Designing a minibinder for a Hydrophobic surface binding protein A-domain-containing protein

The target is a Hydrophobic surface binding protein A-domain-containing protein from Mycosphaerellaceae.

Target sequence, possibly one domain of the protein: MRGLTLLLLAPFALASPIQKRATAQDVNNDITGIDRAVRKLTAAVSAYQGGIQESEPVFAAALGIHAINRKGYADANAAPSFTSAESKAIVDNVNDSVGVSIPEGVKVIEAKKPLFDDADLTSVVKATIDLLKTDHETFLL

Starting binder sequence: MPDLLERAFEDWEDALRSAAEKAPGPDPDPDPDSDPSSDPDFSNALARLFRAMSDLLDALLDWLAPP

All structures here are computer models of target and binder together, and every outcome is a prediction drawn from them, not a measurement.

What happens with S to E at position 54, in the binder's second helix?

Prediction: The design is predicted to bind better. The serine hydrogen-bonds to target H66 and rests against N69, while the glutamate lies against both and hydrogen-bonds to each. Its longer reach and carboxylate probably suit this polar spot. The variant becomes the running best.

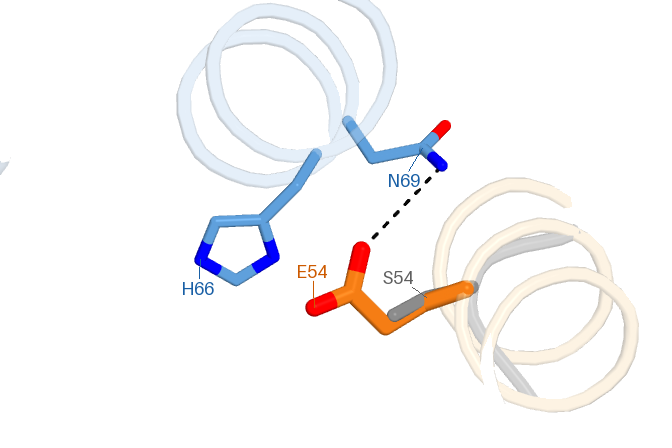
S to E at position 54 near target H66 and N69, with the old side chain gray, the new one orange and target residues blue. Only one of the repeated predictions is pictured each time, with dashes for its possible hydrogen bonds; a bond that most other predictions lack is treated as absent in the text.

How does A to L at position 47, in the same helix, compare with the running best?

Prediction: It ranks about the same. Leucine keeps the alanine's contact with target Y73 and extends to A76 and N77. Other contacts come and go, with binder E54 losing its hydrogen bond to target H66, so gains and losses may cancel. The replacement is tolerated but not kept.

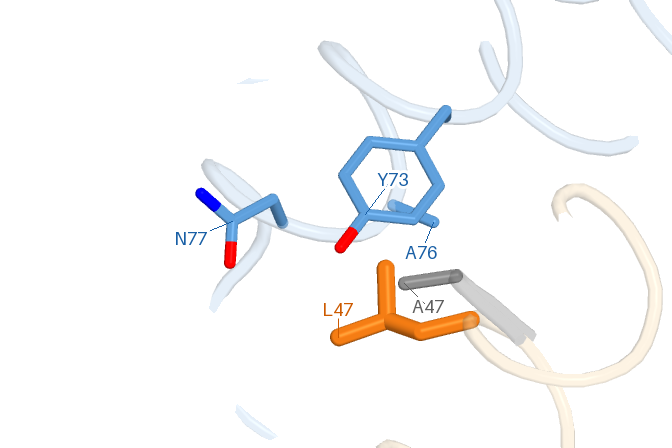
A to L at position 47, with target Y73, A76 and N77.

What does A in place of F at position 9, in the first helix, do?

Prediction: Predicted affinity falls sharply. The phenylalanine covers target P103 and V106, whereas alanine makes no lasting contact. Binder L60, L61 and W63 also lose interactions, which suggests that the ring helps seat the second helix too. F9 stays.

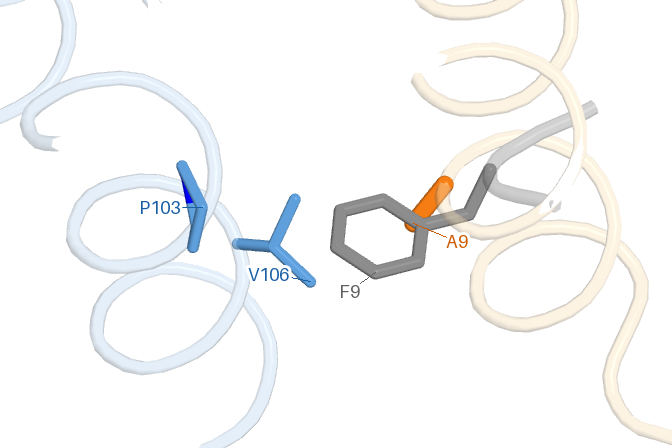
F to A at position 9, with target P103 and V106.

What follows from L to G at position 64, at the end of the second helix?

Prediction: The variant scores far below the running best. The leucine sits against target I109 and F116, and with glycine the binder cannot be placed reliably. Glycine offers nothing to this hydrophobic patch and may also loosen the end of the helix. L64 stays.

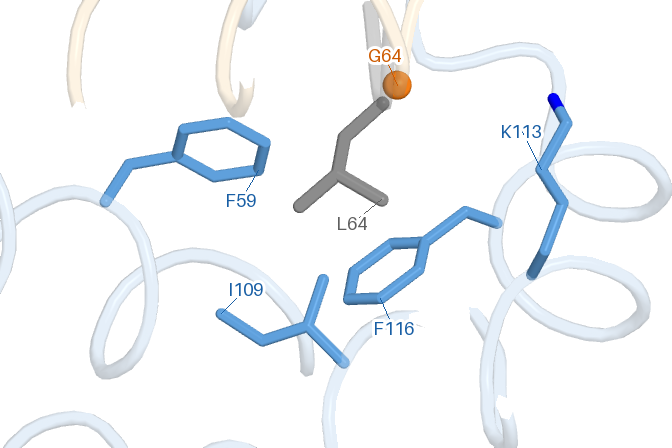
L to G at position 64, with target F59, I109, K113 and F116.

How does the binder fare with P to A at position 24, in the long loop, plus F to L at position 50 and L to E at position 56, in the second helix?

Prediction: It is predicted to bind much worse, and its position on the target becomes uncertain. In the running best, P24 touches target S87 and makes a backbone hydrogen bond to S84, while L56 only grazes I102. Binder F50 nestles among target V27, D30, I31, I34, G72, Y73 and A76. A leucine may underfill that pocket, but this trial cannot separate the three replacements. None is kept.

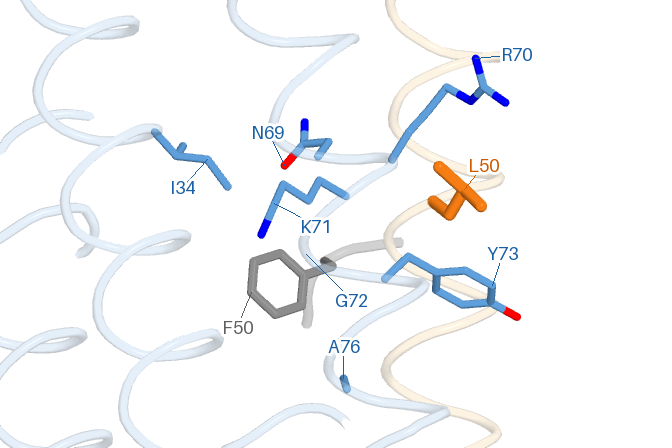
F to L at position 50, laid onto the earlier design's pose, with target I34, N69, G72, Y73 and A76.

What about L to T at position 16, in the first helix, with P to N at position 26, in the loop, and F to V at position 50?

Prediction: The combination ranks far lower, and no dependable model of the complex emerges. Binder L16 had rested on target V94, and P26 had only brushed S84. Threonine and valine are both smaller than the residues they replace and less suited to a helix, so either could contribute. The set is dropped.

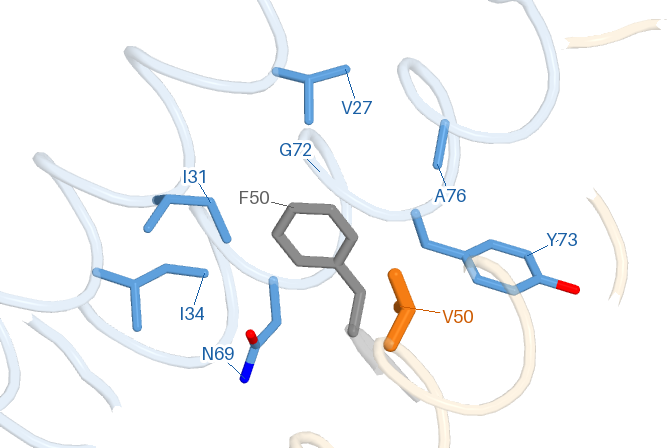
F to V at position 50, laid onto the earlier design's pose, with target V27, I31, I34, Y73 and A76.

What comes of S to Q at position 43, M to I at position 53 and W to Y at position 63, all in the second helix?

Prediction: Together they are predicted to be severely damaging, leaving the binding mode unresolved. Beforehand, binder S43 skims the target around A76 and F82, and M53 reaches I34, V98 and I102. Binder W63 lies across target I109, E110 and K113, with a backbone hydrogen bond to K113. A branched isoleucine or a smaller ring may fit poorly, though the cause is not isolated. The running best stands.

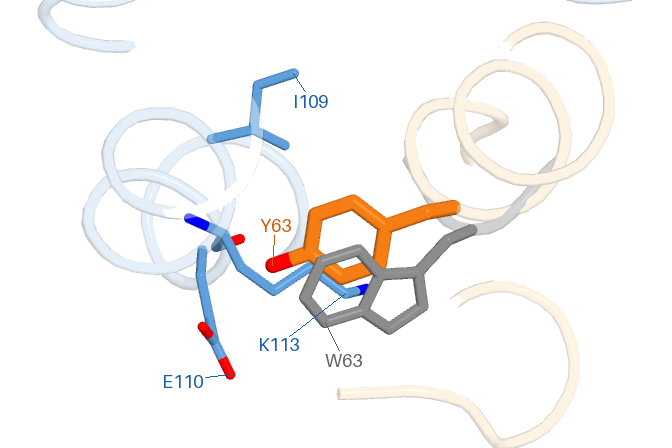
W to Y at position 63, laid onto the earlier design's pose, with target I109, E110 and K113.

How do A to T at position 47, F to Y at position 50 and W to Q at position 63 work together?

Prediction: Predicted affinity falls steeply. Threonine touches target Y73 just as alanine did. The tyrosine keeps part of the pocket and gains a backbone hydrogen bond to target N69, but loses V27, D30 and I31. Glutamine still touches target K113, without the hydrogen bond or the contacts with I109 and E110. Lost nonpolar packing at either site is a plausible cause, and all three replacements are discarded.

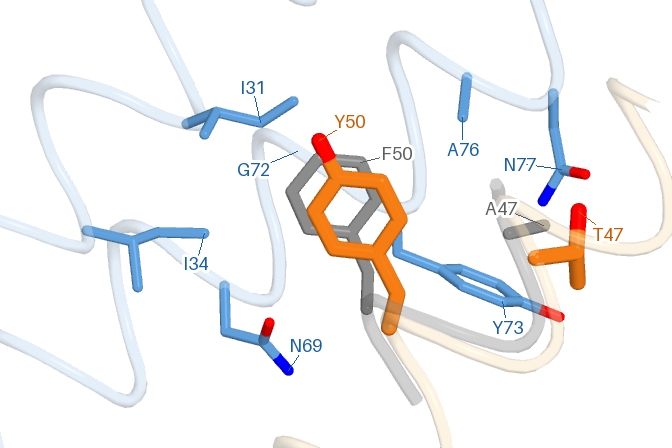
F to Y at position 50 and A to T at position 47, with target I31, I34, N69, Y73 and A76.

What is the effect of A to P at position 23, in the loop?

Prediction: The design ranks far lower. The alanine is only just in touch with target S87 and V91, and proline has no stable contact, which alone hardly explains so large a drop. Binder P24 also leaves target S87 and contacts shift as far away as binder L64, so a stiffer loop may disturb how the whole binder sits. A23 stays.

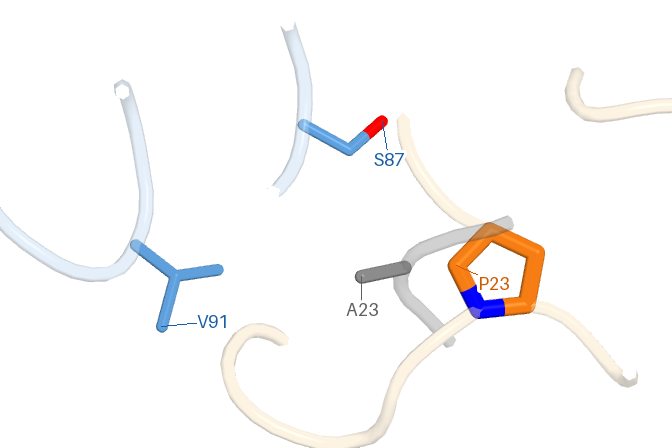
A to P at position 23, with target S87 and V91.

How does L to M at position 57, in the second helix, turn out?

Prediction: It is predicted to bind worse. Methionine meets the same target residues as leucine, A62, I65 and H66, and binder E54 even gains a salt bridge to target R70. The contacts do not explain the decline, though the more flexible methionine may cost more to hold in place. L57 is retained.

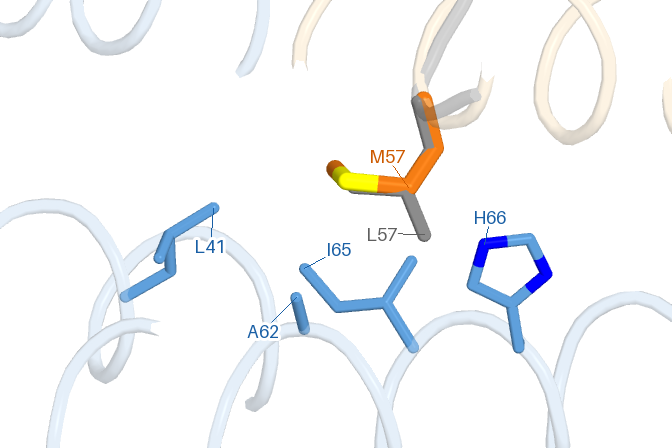
L to M at position 57, with target L41, A62, I65 and H66.

What does L to E at position 64 do?

Prediction: The replacement is predicted to be highly damaging, with no trustworthy placement of the binder. It puts a charge where leucine met target I109 and F116. Glutamate has the bulk and helix preference that glycine lacks, so the two trials together point to a need for hydrophobic character. The running best is unchanged.

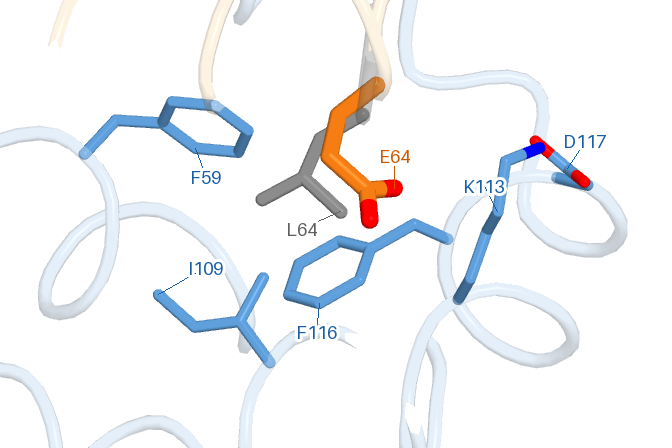
L to E at position 64, with target F59, I109, K113, F116 and D117.

What happens with L to A at position 16?

Prediction: This variant scores far below the running best, and its docking is uncertain. The leucine's contact with target V94 looks modest, yet alanine, which suits a helix well, cannot stand in for it. The larger side chain probably matters for reaching the target, bracing the binder's own helices, or both. L16 stays.

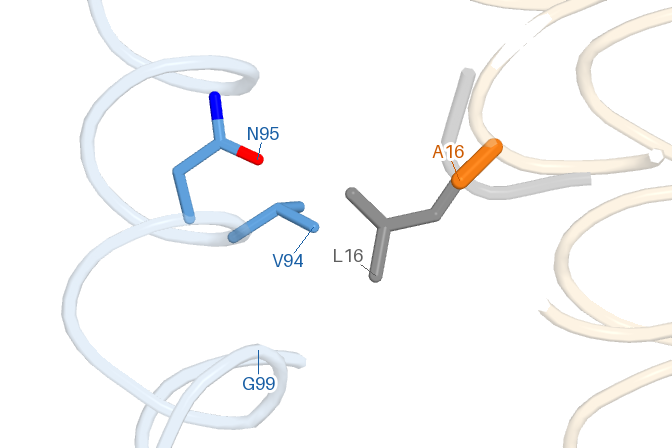
L to A at position 16, laid onto the earlier design's pose, with target V94, N95 and G99.

How does E to W at position 54 compare?

Prediction: It ranks lower. Tryptophan spreads over target H66, N69, R70 and H136, but gives up the glutamate's hydrogen bonds to H66 and N69. Binder D58 picks up a bond to target H66, while binder L46 loses target F82. At this polar site, hydrogen bonding appears to be worth more than covered surface. E54 is kept.

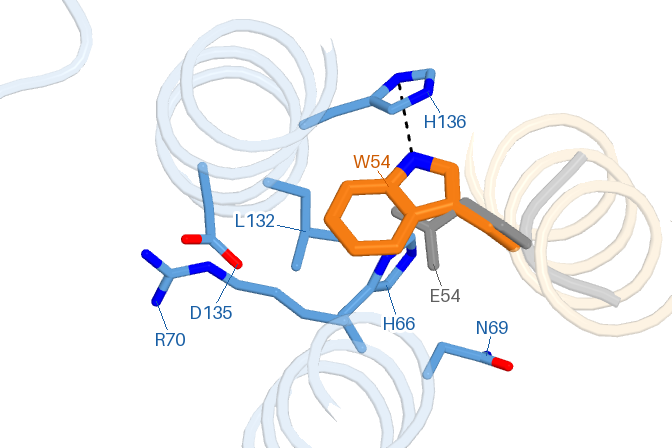
E to W at position 54, with target H66, N69, R70 and H136.

What results from L to G at position 46, in the second helix?

Prediction: Predicted affinity falls by a large margin. Leucine presses against target F82 and I90, while glycine merely brushes A76. Binder P24, L60 and L61 lose contacts as well. An empty hydrophobic space and a more flexible helix could both be responsible. L46 stays.

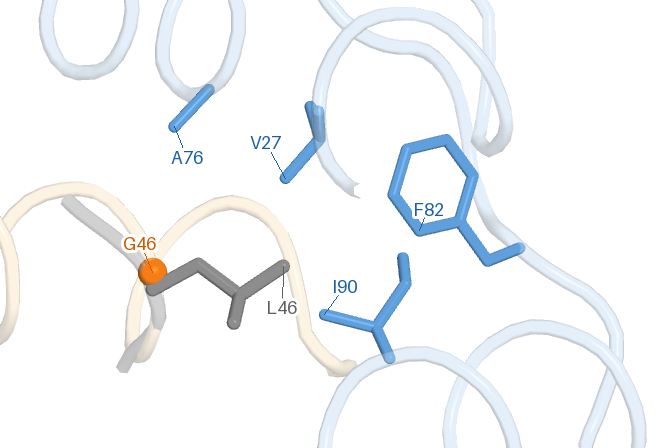
L to G at position 46, with target V27, A76, F82 and I90.

What does F to Q at position 50 do by itself?

Prediction: The design is predicted to bind far worse, and the model finds no convincing arrangement. A polar amide replaces the ring that lay among target V27, I31, I34 and Y73. This single replacement shows that position 50 matters in its own right, probably because the pocket needs a large nonpolar occupant. F50 stays.

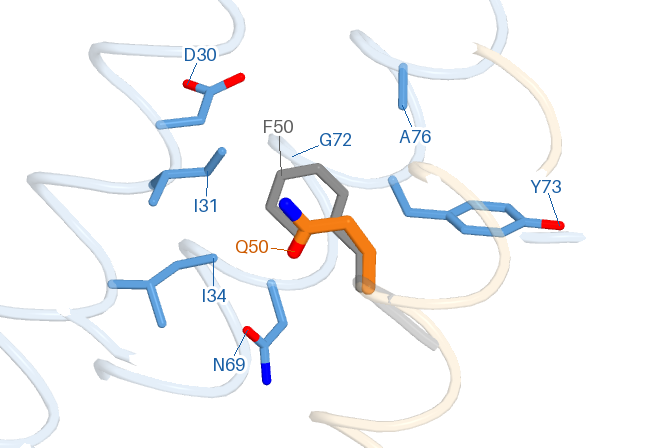
F to Q at position 50, with target D30, I31, I34, G72, Y73 and A76.

How does the binder take F to W at position 42, in the second helix?

Prediction: It ranks far lower, with its placement in doubt. Phenylalanine fits among target F82, S87, I90 and V91. Tryptophan is also aromatic, so the likely difficulty is that its larger ring system does not fit the space. F42 is retained.

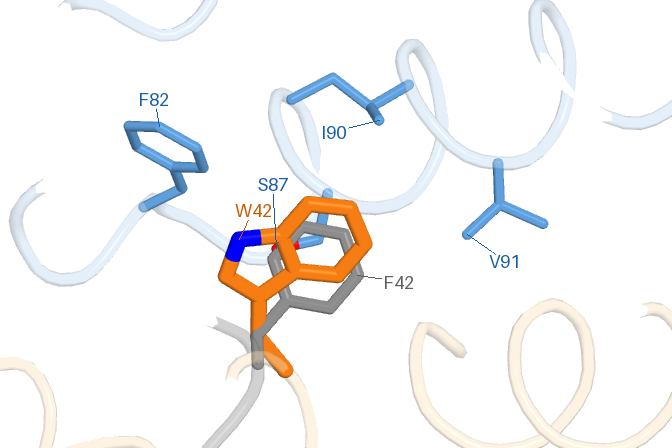
F to W at position 42, with target F82, S87, I90 and V91.

What about M to E at position 53?

Prediction: The replacement is predicted to be very damaging, and the complex can no longer be modelled with confidence. Methionine lies among target I34, V98 and I102, all hydrophobic. Glutamate is similar in length, but burying its charge there would probably be costly. M53 stays.

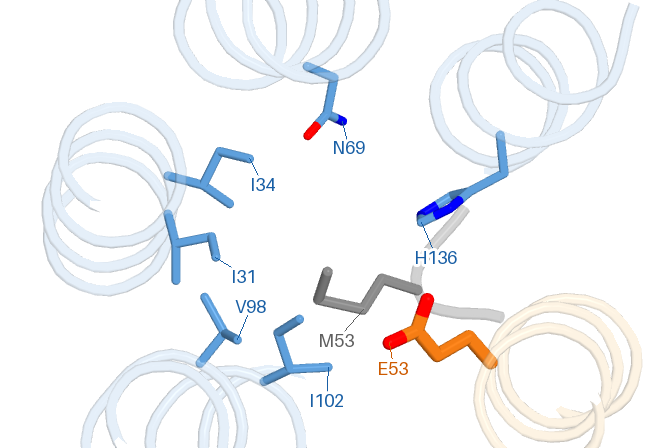
M to E at position 53, with target I31, I34, V98 and I102.

What follows from W to F at position 12, in the first helix, with R to I at position 51 and L to V at position 61, in the second?

Prediction: The combination is predicted to bind better. Phenylalanine keeps the tryptophan's contacts with target I102 and P103 but releases V98 and G99. Isoleucine rests on target Y73 as arginine did, without the charge, and valine keeps target F59 while leaving A62. Binder L16 moves from target V94 to G99, and binder L64 gains target F59. Smaller side chains may let the helices settle more snugly, but this trial credits no single replacement. All three enter the running best.

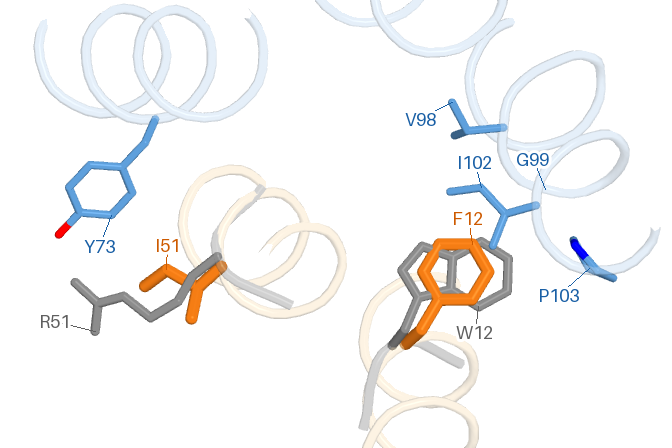
W to F at position 12 and R to I at position 51, with target Y73, V98, G99, I102 and P103.

What happens with V to L at position 61, restoring the starting residue?

Prediction: The variant scores below the running best. Leucine touches target A62 again, along with F59, but binder L64 loses target I109. The extra bulk may nudge the end of the helix out of place. This trial isolates valine as the preferred residue alongside F12 and I51, and V61 stays.

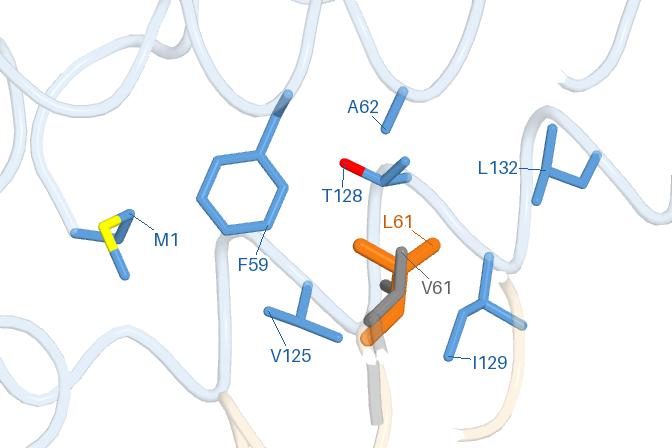
V to L at position 61, with target F59, A62, V125 and I129.

The best design overall carries S to E at position 54, W to F at position 12, R to I at position 51 and L to V at position 61. It is predicted to bind far better than the starting design, and its interface is modelled with confidence.

Final binder sequence: MPDLLERAFEDFEDALRSAAEKAPGPDPDPDPDSDPSSDPDFSNALARLFIAMEDLLDALVDWLAPP

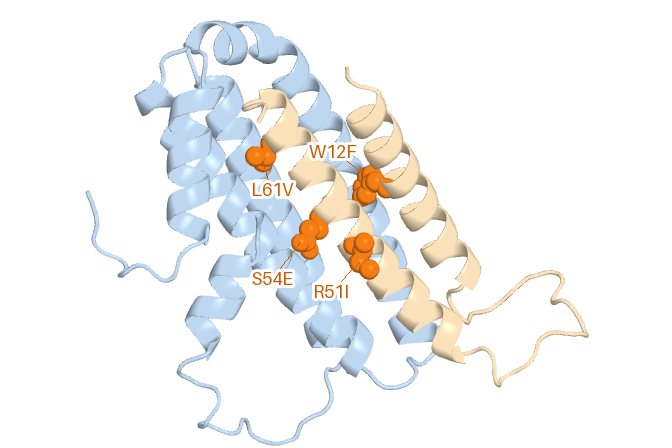
The whole final complex, with the target pale blue, the binder pale orange and the side chains that differ from the start as orange spheres.

What does this target want from a binder? The predictions favor a hydrophobic face on the second helix, supported by the first, with side chains closely matched in size. They favor phenylalanine at binder position 50 for the pocket around target I31, I34 and Y73, at 42 against F82, I90 and V91, and at 9 over P103 and V106. Leucine is favored at binder positions 16, 46, 57 and 64, methionine at 53, and the smaller valine at 61, beside target F59. Binder F12, I51 and W63 belong to the best design, but none is tested alone.

At the polar patch around target H66 and N69, the predictions favor a hydrogen-bonding glutamate at binder position 54 over serine or tryptophan. They argue against charged or polar residues at binder positions 50, 53 and 64, against shrinking 9, 16, 46 or 64 to alanine or glycine, and against tryptophan at 42 or proline at 23. Touching more of the target is not enough, since larger side chains at binder positions 47, 54 and 61 can reach extra residues with no predicted gain.